# An antibody interface on a VapC ribonuclease

The target is a VapC toxin family PIN domain ribonuclease from an unclassified Elusimicrobiota bacterium.

Target sequence: MIPINILLDTTILIDIFRGCRPAIDWLKSQSDKNIGISGFAVFEILQGSRNKEEMLSLQKKLEKFPVFWPTEDDCNRALATFANLYLSHGVEVIDVLIAYTTIGLDIPIVTLNEKHFKPISGLKTIIPYQ

The binder was an antibody Fv, made of heavy and light variable domains.

Starting sequences: VH: QVQLVQSGAEVKKPGESVKVSCKASGYTFTDYDIHWVRQAPGQGLEWMGWILISRDITQYNEKFKGRVTITADKSTSTAYMELSSLRSEDTAVYYCARVWPGSAYWGQGTTVTVSS VL: DIQMTQSPSSLSASVGDRVTITCKASQNIDSNLAWYQQKPGKAPKLLISSADILQSGVPSRFSGSGSGTDFTLTISSLQPEDFATYFCQQTYPHPGTFGQGTKVEIK

Modelled complex:
């Protein structure tokens, strides 16, 4: 498998799928990158489906992205971080799992929601537009 | 049940403007985009533009050279399309549509007639 | 902009016939293609999304195929309610351009 350079989070993927021009222009500018997505971002996107036709259409759009899952060690670190930050910062389970998948790969995550990831140390974030 | 209800037919003269409304119901208005598409008599469909309501981002077909403005009023769940400097070739049925991968819901259409 | 060319522009067919409509994109659009049915005085109705995903409530006699630049809508056994105009649409990127339409008429 070719090594990936960046992960896209849910916010970027949704903008791409709706044809948002800044997202499309940014994606075109990344032709030299190998792009992946978190399996938890796939869950978040599919969870927005209201019927089978939407589910199938989104699955087809997601097929072109390699999907990454956290290791057991990544999950244990995510759990520890969740326990430490939940009461103080209100971190969400899915965000922590995405974060530690990304940290485990030692690459940055591309997001419009830097604020959600900010409390999690060791995570590199990129805000690609706006 | 998703429903888009548009304003009634309009008759306009060249040089005037028209503003068509599209009232949405049956879903959370800010969760989805609204697209505008027109159809001249006996012709095909032409995409005019869209609005991402939650972030108030718009994109327009360059063919209209800034004559089209798309807006939304979140408090009334209503999207609007305004076309200015009307010409006779702008005579068409104008549709709003809620579009997402795997689904599309259309308004009933608004006939706009531009005549001298 | 991406141009969508439909063939034929019109056709005459009998109930029970197999009908095939084609749509060609001026450049690769992957599977970003929708098929719509439109009857006189009505808004378009989505039949097929993402080239081959049949919408709920659309009869199984409708099917779509293709990817890249060449796409096909097939009606396996034409029914009286299927006499209408059919449009393809490239759905990504914007502007989402439509084919000129194919009118299916009773023979």
């Amino acid at each position: 498998m070719i090594p990936i350079n960046i992960l896209l989070d849910t916010t970027i993927l949704i903008d791409i799928f709706r044809g948002c021009r800044p997202a499309i222009d940014w994606l075109k500018s990344q032709s030299d990158k190998n792009i992946g997505i978190s399996g938890f971002a796939v869950f978040e996107i599919l969870q927005g489906s209201r019927n089978k036709e939407e589910m199938l259409s989104l699955q087809k759009k997601l097929e072109k992205f390699p999907v990454f899952w956290p290791t057991e060690d990544d999950c244990n670190r995510a759990l520890a971080t969740f326990a430490n930050l939940y009461l103080s910062h209100g971190v969400e389970v899915i965000d922590v799992l995405i974060a530690y998948t990304t940290i485990g790969l030692d690459i940055p995550i591309v997001t419009l929601n830097e604020k959600h990831f900010k409390p999690i140390s060791g995570l590199k974030t990129i805000i690609p537009y706006q | 049940q998703v429903q888009l209800v548009q304003s009634g037919a309009e008759v306009k003269k060249p040089g005037e403007s028209v503003k068509v409304s599209c009232k949405a119901s049956g879903y959370t208005f800010t969760d989805y985009d609204i697209h505008w598409v027109r159809q001249a008599p006996g012709q095909g469909l032409e995409w005019m533009g869209w609005i991402l309501i939650s972030r108030d981002i718009t994109q327009y077909n360059e063919k209209f050279k800034g004559r089209v403005t798309i807006t939304a009023d979140k408090s009334t769940s209503t999207a609007y399309m305004e076309l200015s400097s009307l010409r006779s070739e702008d005579t068409a049925v104008y549709y709003c549509a809620r579009v997402w991968p795997g689904s599309a819901y259309w308004g009933q259409g608004t006939t706009v007639t531009v005549s001298s | 902009d991406i141009q969508m060319t439909q063939s034929p522009s019109s056709l005459s067919a009998s109930v029970g016939d197999r009908v095939t409509i084609t749509c060609k994109a001026s450049q690769n659009i992957d599977s970003n293609l929708a098929w719509y049915q439109q009857k006189p005085g009505k808004a378009p109705k989505l039949l097929i999304s993402s080239a081959d995903i049949l919408q709920s409530g659309v009869p199984s006699r409708f099917s779509g195929s293709g990817s890249g630049t060449d796409f096909t809508l097939t009606i396996s056994s034409l029914q009286p309610e299927d006499f209408a105009t059919y449009f393809c649409q490239q759905t990504y990127p914007h502007p989402g351009t439509f084919g000129q339409g194919t009118k299916v008429e009773i023979k």

The site was largely helical, with one stretch running from Ile14 to Lys28 and another from Gly48 to Lys64. Target residues carry no prefix here, while H: and L: mark the antibody's heavy and light chains, each numbered sequentially rather than by an antibody scheme. All structures and binding effects described are model predictions, not laboratory measurements.

Each mutant was made from the incumbent, the best design up to that point, and compared with it.

## The heavy chain near Arg50, Asn51 and Glu54

H:Ser103→His, in CDR-H3, was predicted to bind worse. The serine hydrogen-bonded to Glu54 and packed against it, and histidine did both as well, so the contacts did not explain the decline. The larger ring may have been harder to accommodate.

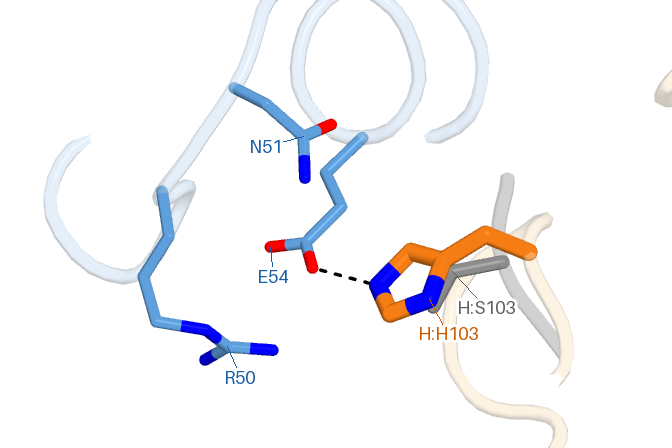
H:Ser103→His near Arg50, Asn51 and Glu54, with the old side chain in gray, the new one in orange and target residues in blue. Here and below, any dashes link polar atoms that lie close in one sampled model; some don't hold up in repeat predictions, and the text doesn't count them.

With H:Tyr105→Trp, further along that loop, predicted binding was essentially unchanged. Tyrosine only grazed Asn51, and tryptophan found no stable partner. H:Asp31 and H:Tyr32 engaged Arg50 and H:Pro101 reached Phe17, while H:Trp100 lost Leu58 and L:Ser49 lost its hydrogen bond to Ser57. These shifts brought no net benefit, and tyrosine stayed.

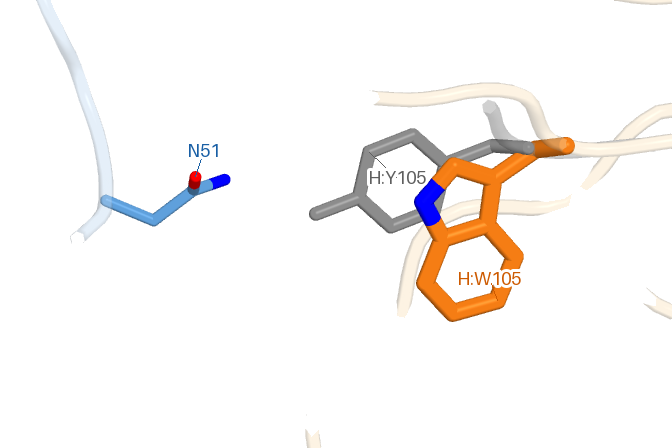
H:Tyr105→Trp beside Asn51.

H:Asp31→Leu, in CDR-H1, was predicted to be neutral. The aspartate had only brushed Arg18 and Arg50. Leucine hydrogen-bonded to Arg18 through its backbone, an interaction that needs no particular side chain. The negative charge apparently contributed little, and the incumbent stood.

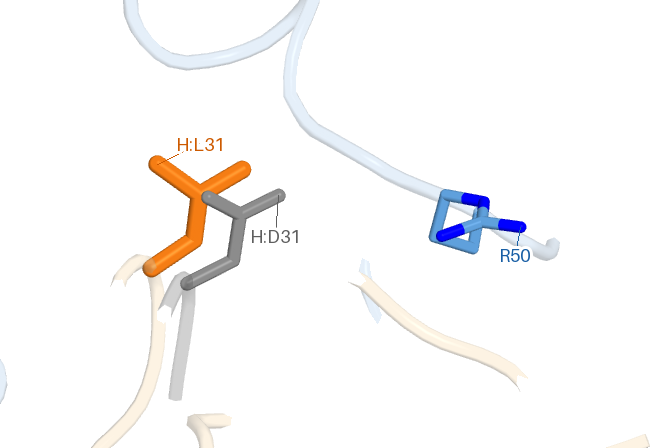
H:Asp31→Leu beside Arg50.

## CDR-L2 and CDR-H1

The L:Ser50→Ala mutant scored below the incumbent. Alanine preserved this CDR-L2 position's packing and backbone hydrogen bond with Lys60 but, lacking a hydroxyl, lost the hydrogen bond to Ser57. That bond was the likeliest cost, although the salt bridge from H:Asp33 to Arg18 also disappeared.

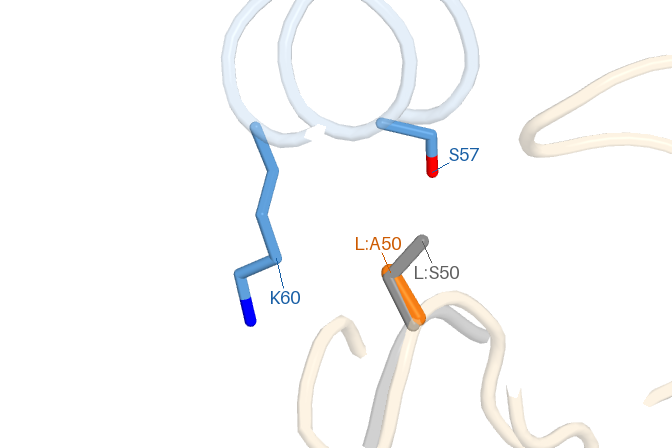
L:Ser50→Ala with Ser57 and Lys60.

H:Tyr32→Trp scored about level with the incumbent and was not kept. Either ring in this CDR-H1 position made only glancing contact with Arg50, so the extra aromatic surface went unused. H:Arg98 came close to the like-charged Arg50, and the H:Asp33 salt bridge vanished here too, suggesting that its loss alone need not lower predicted binding.

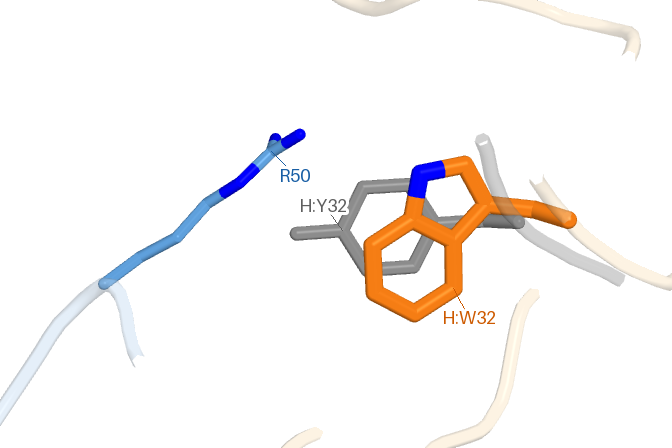
H:Tyr32→Trp beside Arg50.

Back in CDR-L2, L:Ser56→Ala left predicted binding much as it was. This serine hydrogen-bonded to Glu53 through its backbone, which alanine could do equally well. The contrast with L:Ser50 shows why it matters whether a bond comes from the side chain or the main chain. The starting design remained the incumbent.

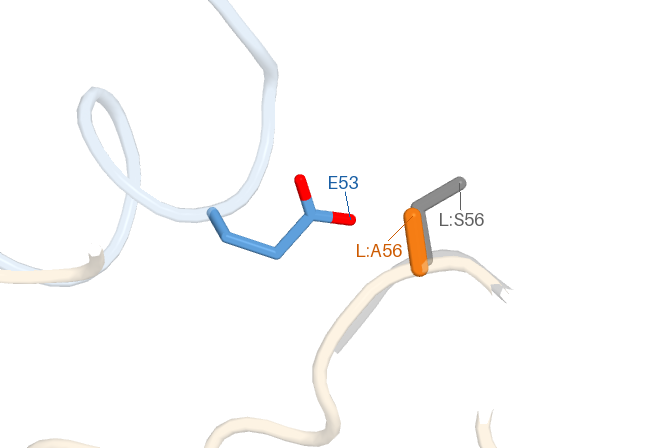
L:Ser56→Ala beside Glu53.

## CDR-H3 and the surrounding loops

H:Trp100→Asp was predicted to be strongly deleterious. The CDR-H3 tryptophan had packed against Ile14, Arg18, Glu54 and Leu58, spanning both stretches of the site. The mutant could not be placed reliably on the target, so its contacts were unknown. A short, charged side chain presumably could not replace the broad indole ring against this partly nonpolar surface.

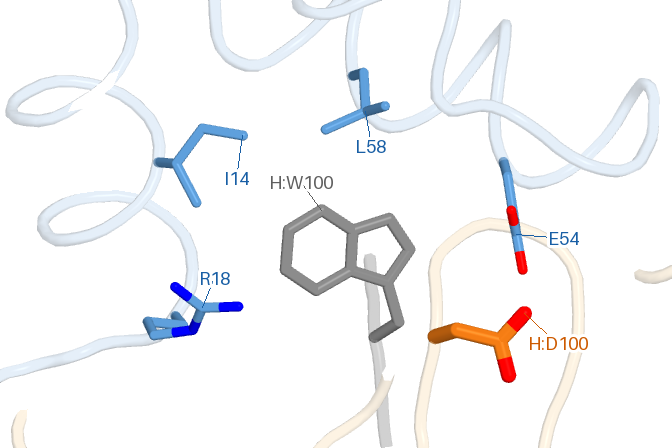
H:Trp100→Asp overlaid on the incumbent's pose, with Ile14, Arg18, Glu54 and Leu58.

The double mutant H:Leu52→Asp with L:Ser31→Tyr was predicted to bind better and became the incumbent. In CDR-H2, leucine's packing on Arg18 gave way to a salt bridge with it, though the new carboxylate also lay near the like-charged Asp15. In CDR-L1, serine had packed only on Lys60, whereas tyrosine packed on Lys60 and Lys61 and hydrogen-bonded to the backbone of both.

Tyrosine suits such a surface because its ring can lie along the hydrocarbon stems of lysines while its hydroxyl finds polar partners. Elsewhere, H:Pro101 gained Phe17 and L:His94 gained a backbone hydrogen bond to Arg21, while H:Trp100 lost Leu58 and L:Ser49 lost Ser57. Neither replacement was tested alone, so the credit could not be divided.

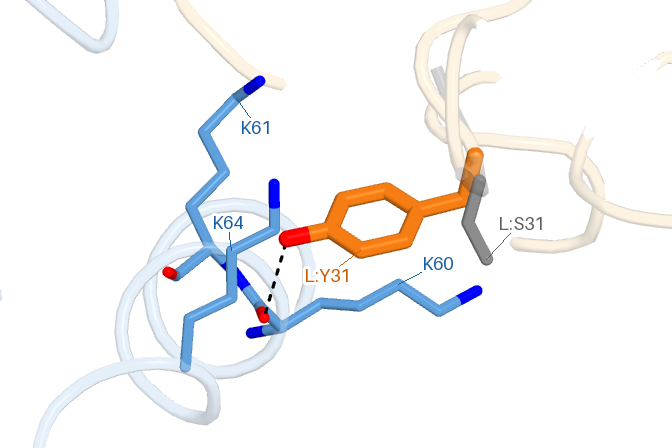
L:Ser31→Tyr with Lys60, Lys61 and Lys64.

H:Trp100→Gly was far inferior by the score. The packing on Ile14, Arg18 and Glu54 disappeared, and glycine made no lasting contact. Neighbouring H:Pro101 traded Phe17 and Lys61 for Glu54, and new polar contacts from CDR-H1 did not compensate. Since glycine adds no charge, loss of the large ring was the simplest explanation for both results at this position.

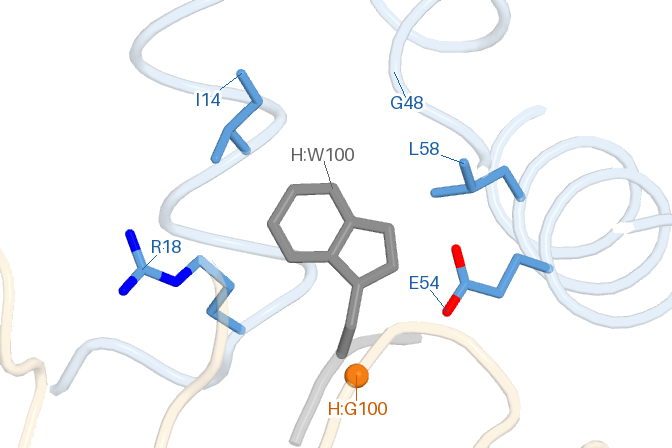
H:Trp100→Gly with Ile14, Arg18, Gly48, Glu54 and Leu58.

Combining H:Pro101→Ile and L:His94→Phe was predicted to be neutral, and neither was carried forward. Isoleucine kept proline's packing on Phe17, Leu58 and Lys61 and added Arg18 and Ser57. In CDR-L3, phenylalanine still packed on Gly19 but lost histidine's hydrogen bonds with Arg18 and Arg21. H:Gly102 also lost its bond to Ser57. Added packing may have offset lost hydrogen bonds, though the individual effects were not separated.

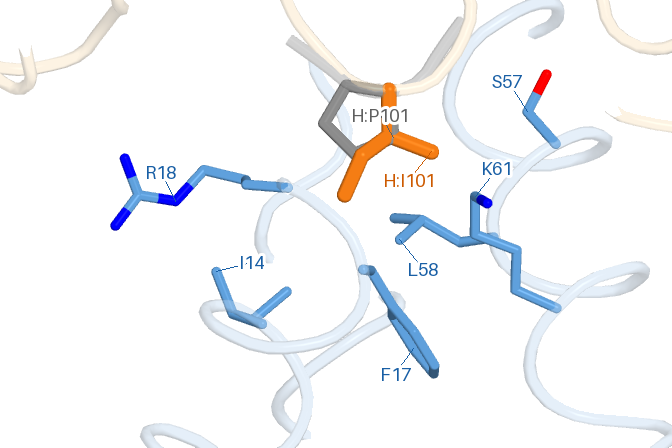
H:Pro101→Ile among Ile14, Phe17, Arg18, Ser57, Leu58 and Lys61.

## CDR-L3 and the stretch from Gly19 to Lys28

Predicted binding was improved by L:His94→Gln, which joined the incumbent. Glutamine retained the packing on Gly19 and the backbone hydrogen bond to Arg21. In this model, histidine's bond to the Arg18 backbone was exchanged for a main-chain pairing with Gly19. L:Pro93 gained packing on Arg21, while L:Tyr92 lost Ile16 and Gly19. A flexible polar side chain may have let the loop settle more comfortably against the target's backbone.

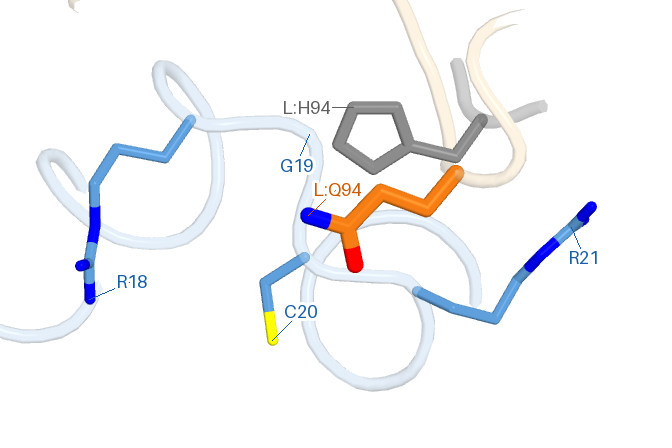
L:His94→Gln with Arg18, Gly19, Cys20 and Arg21.

Next door, L:Pro93→Val scored above the incumbent and was also kept. Both residues packed on Arg21 and Ile24, so no new partner accounted for the gain. Valine might have fitted that surface more closely, or removing proline's ring might have relaxed the loop.

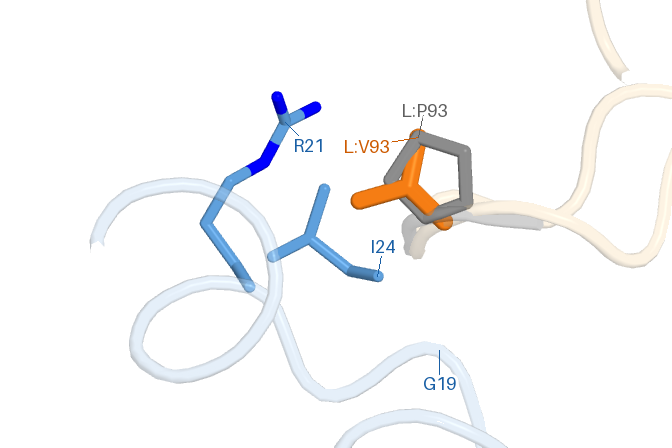
L:Pro93→Val with Gly19, Arg21 and Ile24.

L:Tyr92→Phe was neither superior nor inferior by the score. Tyrosine packed on Ile24 and Lys28, and phenylalanine kept only Ile24. The hydroxyl and the Lys28 contact therefore seemed dispensable, although tyrosine remained in the incumbent.

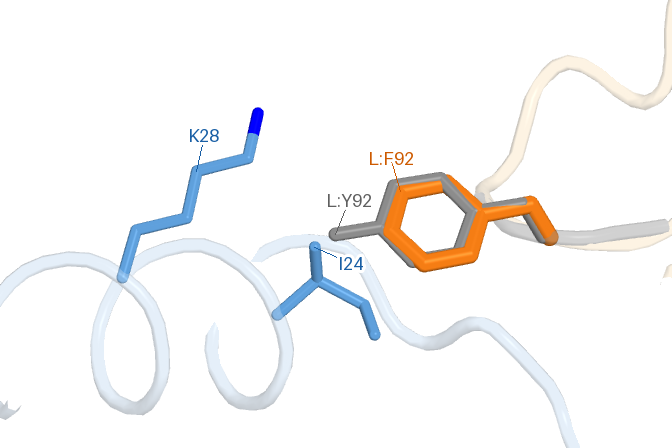
L:Tyr92→Phe with Ile24 and Lys28.

## The loops facing Ser57, Arg50 and Asp15

The pair H:Gly102→Leu and L:Leu54→Phe was predicted to bind much worse. In CDR-H3, glycine's backbone hydrogen bond to Ser57 was replaced by leucine packing on Glu54 and Leu58. H:Trp100 lost Ile14 and Glu54 and instead hydrogen-bonded to the backbone of Phe17 and Arg18. The CDR-L2 position scarcely reached Glu53 with either side chain. This pointed toward disruption of CDR-H3, though the pair could not establish which replacement was responsible.

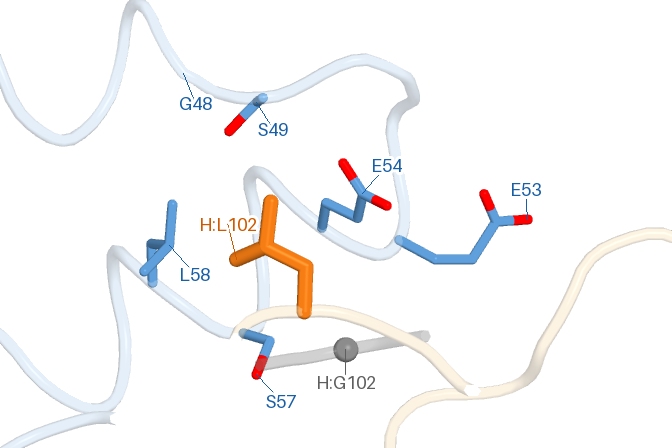
H:Gly102→Leu with Gly48, Ser49, Glu53, Glu54, Ser57 and Leu58.

H:Gly102→His, made alone, sharply reduced predicted binding. Histidine hydrogen-bonded to Ser57, but glycine's backbone bond was gone. H:Pro101 shifted from Phe17 and Lys61 to Glu54, and H:Ser103 stopped packing on Glu54. Both bulky residues tried here were thus accompanied by disturbed neighbours, suggesting that the loop needed glycine's small size or backbone freedom.

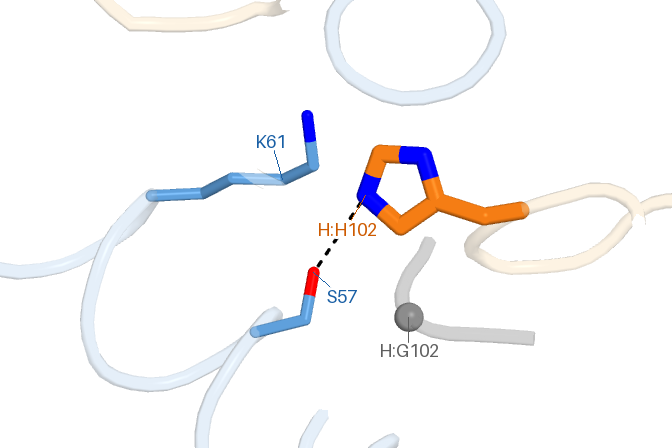
H:Gly102→His near Ser57 and Lys61, with the incumbent overlaid on the mutant's pose.

For H:Asp31→Gly, predicted binding was about the same, and the incumbent was retained. Aspartate lay at the margin of Arg50, and glycine had no consistent contact. As with leucine earlier, the side chain at this CDR-H1 position seemed to matter little.

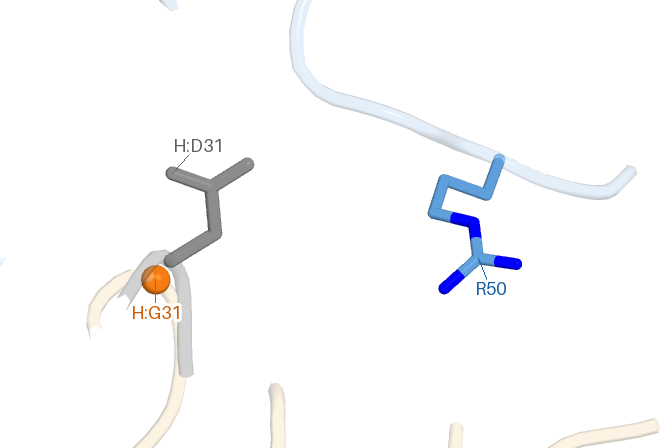
H:Asp31→Gly beside Arg50.

H:Arg55→Gly scored far below the incumbent. The CDR-H2 arginine had formed a salt bridge with Asp15, despite lying near the positively charged Arg18. No dependable pose emerged for the mutant. Losing the bridge was a plausible cause, and it may also have left H:Asp52 facing Asp15 without a balancing charge.

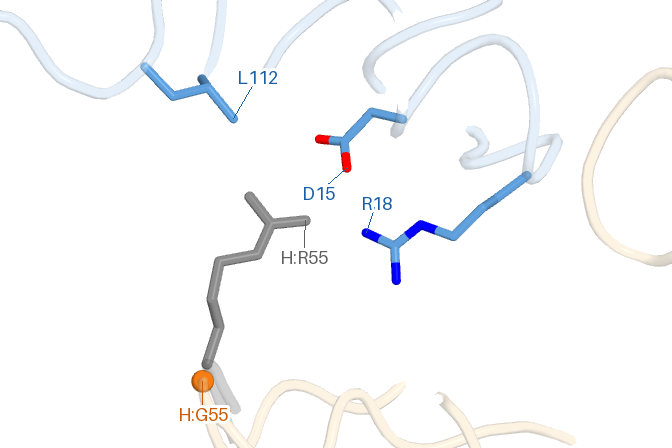
H:Arg55→Gly overlaid on the incumbent's pose, with Asp15, Arg18 and Leu112.

## The assembled interface

The best design overall carried H:Leu52→Asp, L:Ser31→Tyr, L:Pro93→Val and L:His94→Gln. It was predicted to bind far better than the starting antibody, and its interface was modelled with confidence. In that model, L:Gln94 also hydrogen-bonded to the Arg18 backbone, and L:Asp30 formed a salt bridge with Lys64.

Final sequences: VH: QVQLVQSGAEVKKPGESVKVSCKASGYTFTDYDIHWVRQAPGQGLEWMGWIDISRDITQYNEKFKGRVTITADKSTSTAYMELSSLRSEDTAVYYCARVWPGSAYWGQGTTVTVSS VL: DIQMTQSPSSLSASVGDRVTITCKASQNIDYNLAWYQQKPGKAPKLLISSADILQSGVPSRFSGSGSGTDFTLTISSLQPEDFATYFCQQTYVQPGTFGQGTKVEIK

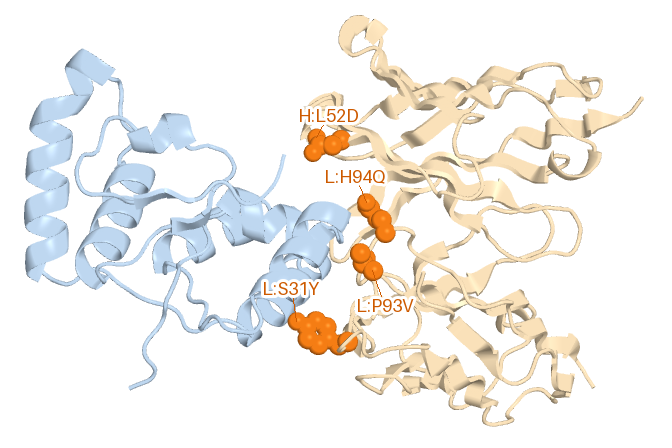
The final complex, with the target in pale blue, the antibody in pale orange and side chains that differ from the start as orange spheres.

## What the predictions favored against this target

The predictions favored a CDR-H3 with a large aromatic side chain, H:Trp100, against Ile14, Arg18 and Glu54, followed closely by H:Gly102 at Ser57 and the small, polar H:Ser103 at Glu54. Beside it, they favored complementary charges, above all H:Arg55 opposite Asp15. H:Asp52 opposite Arg18 and the aromatic L:Tyr31 over Lys60 and Lys61 were supported only as a pair.

Elsewhere on the light chain, the preferred residues were a hydroxyl-bearing L:Ser50 toward Ser57, a compact hydrophobic L:Val93 on Arg21 and Ile24, and a flexible polar L:Gln94 along the backbone around Gly19. The replacements tried at H:Asp31, H:Tyr32, H:Tyr105, L:Ser56 and L:Tyr92 made little predicted difference.

The changes to avoid, according to these predictions, were shrinking H:Trp100, adding bulk at H:Gly102 or H:Ser103, removing the H:Arg55 side chain and taking the hydroxyl from L:Ser50.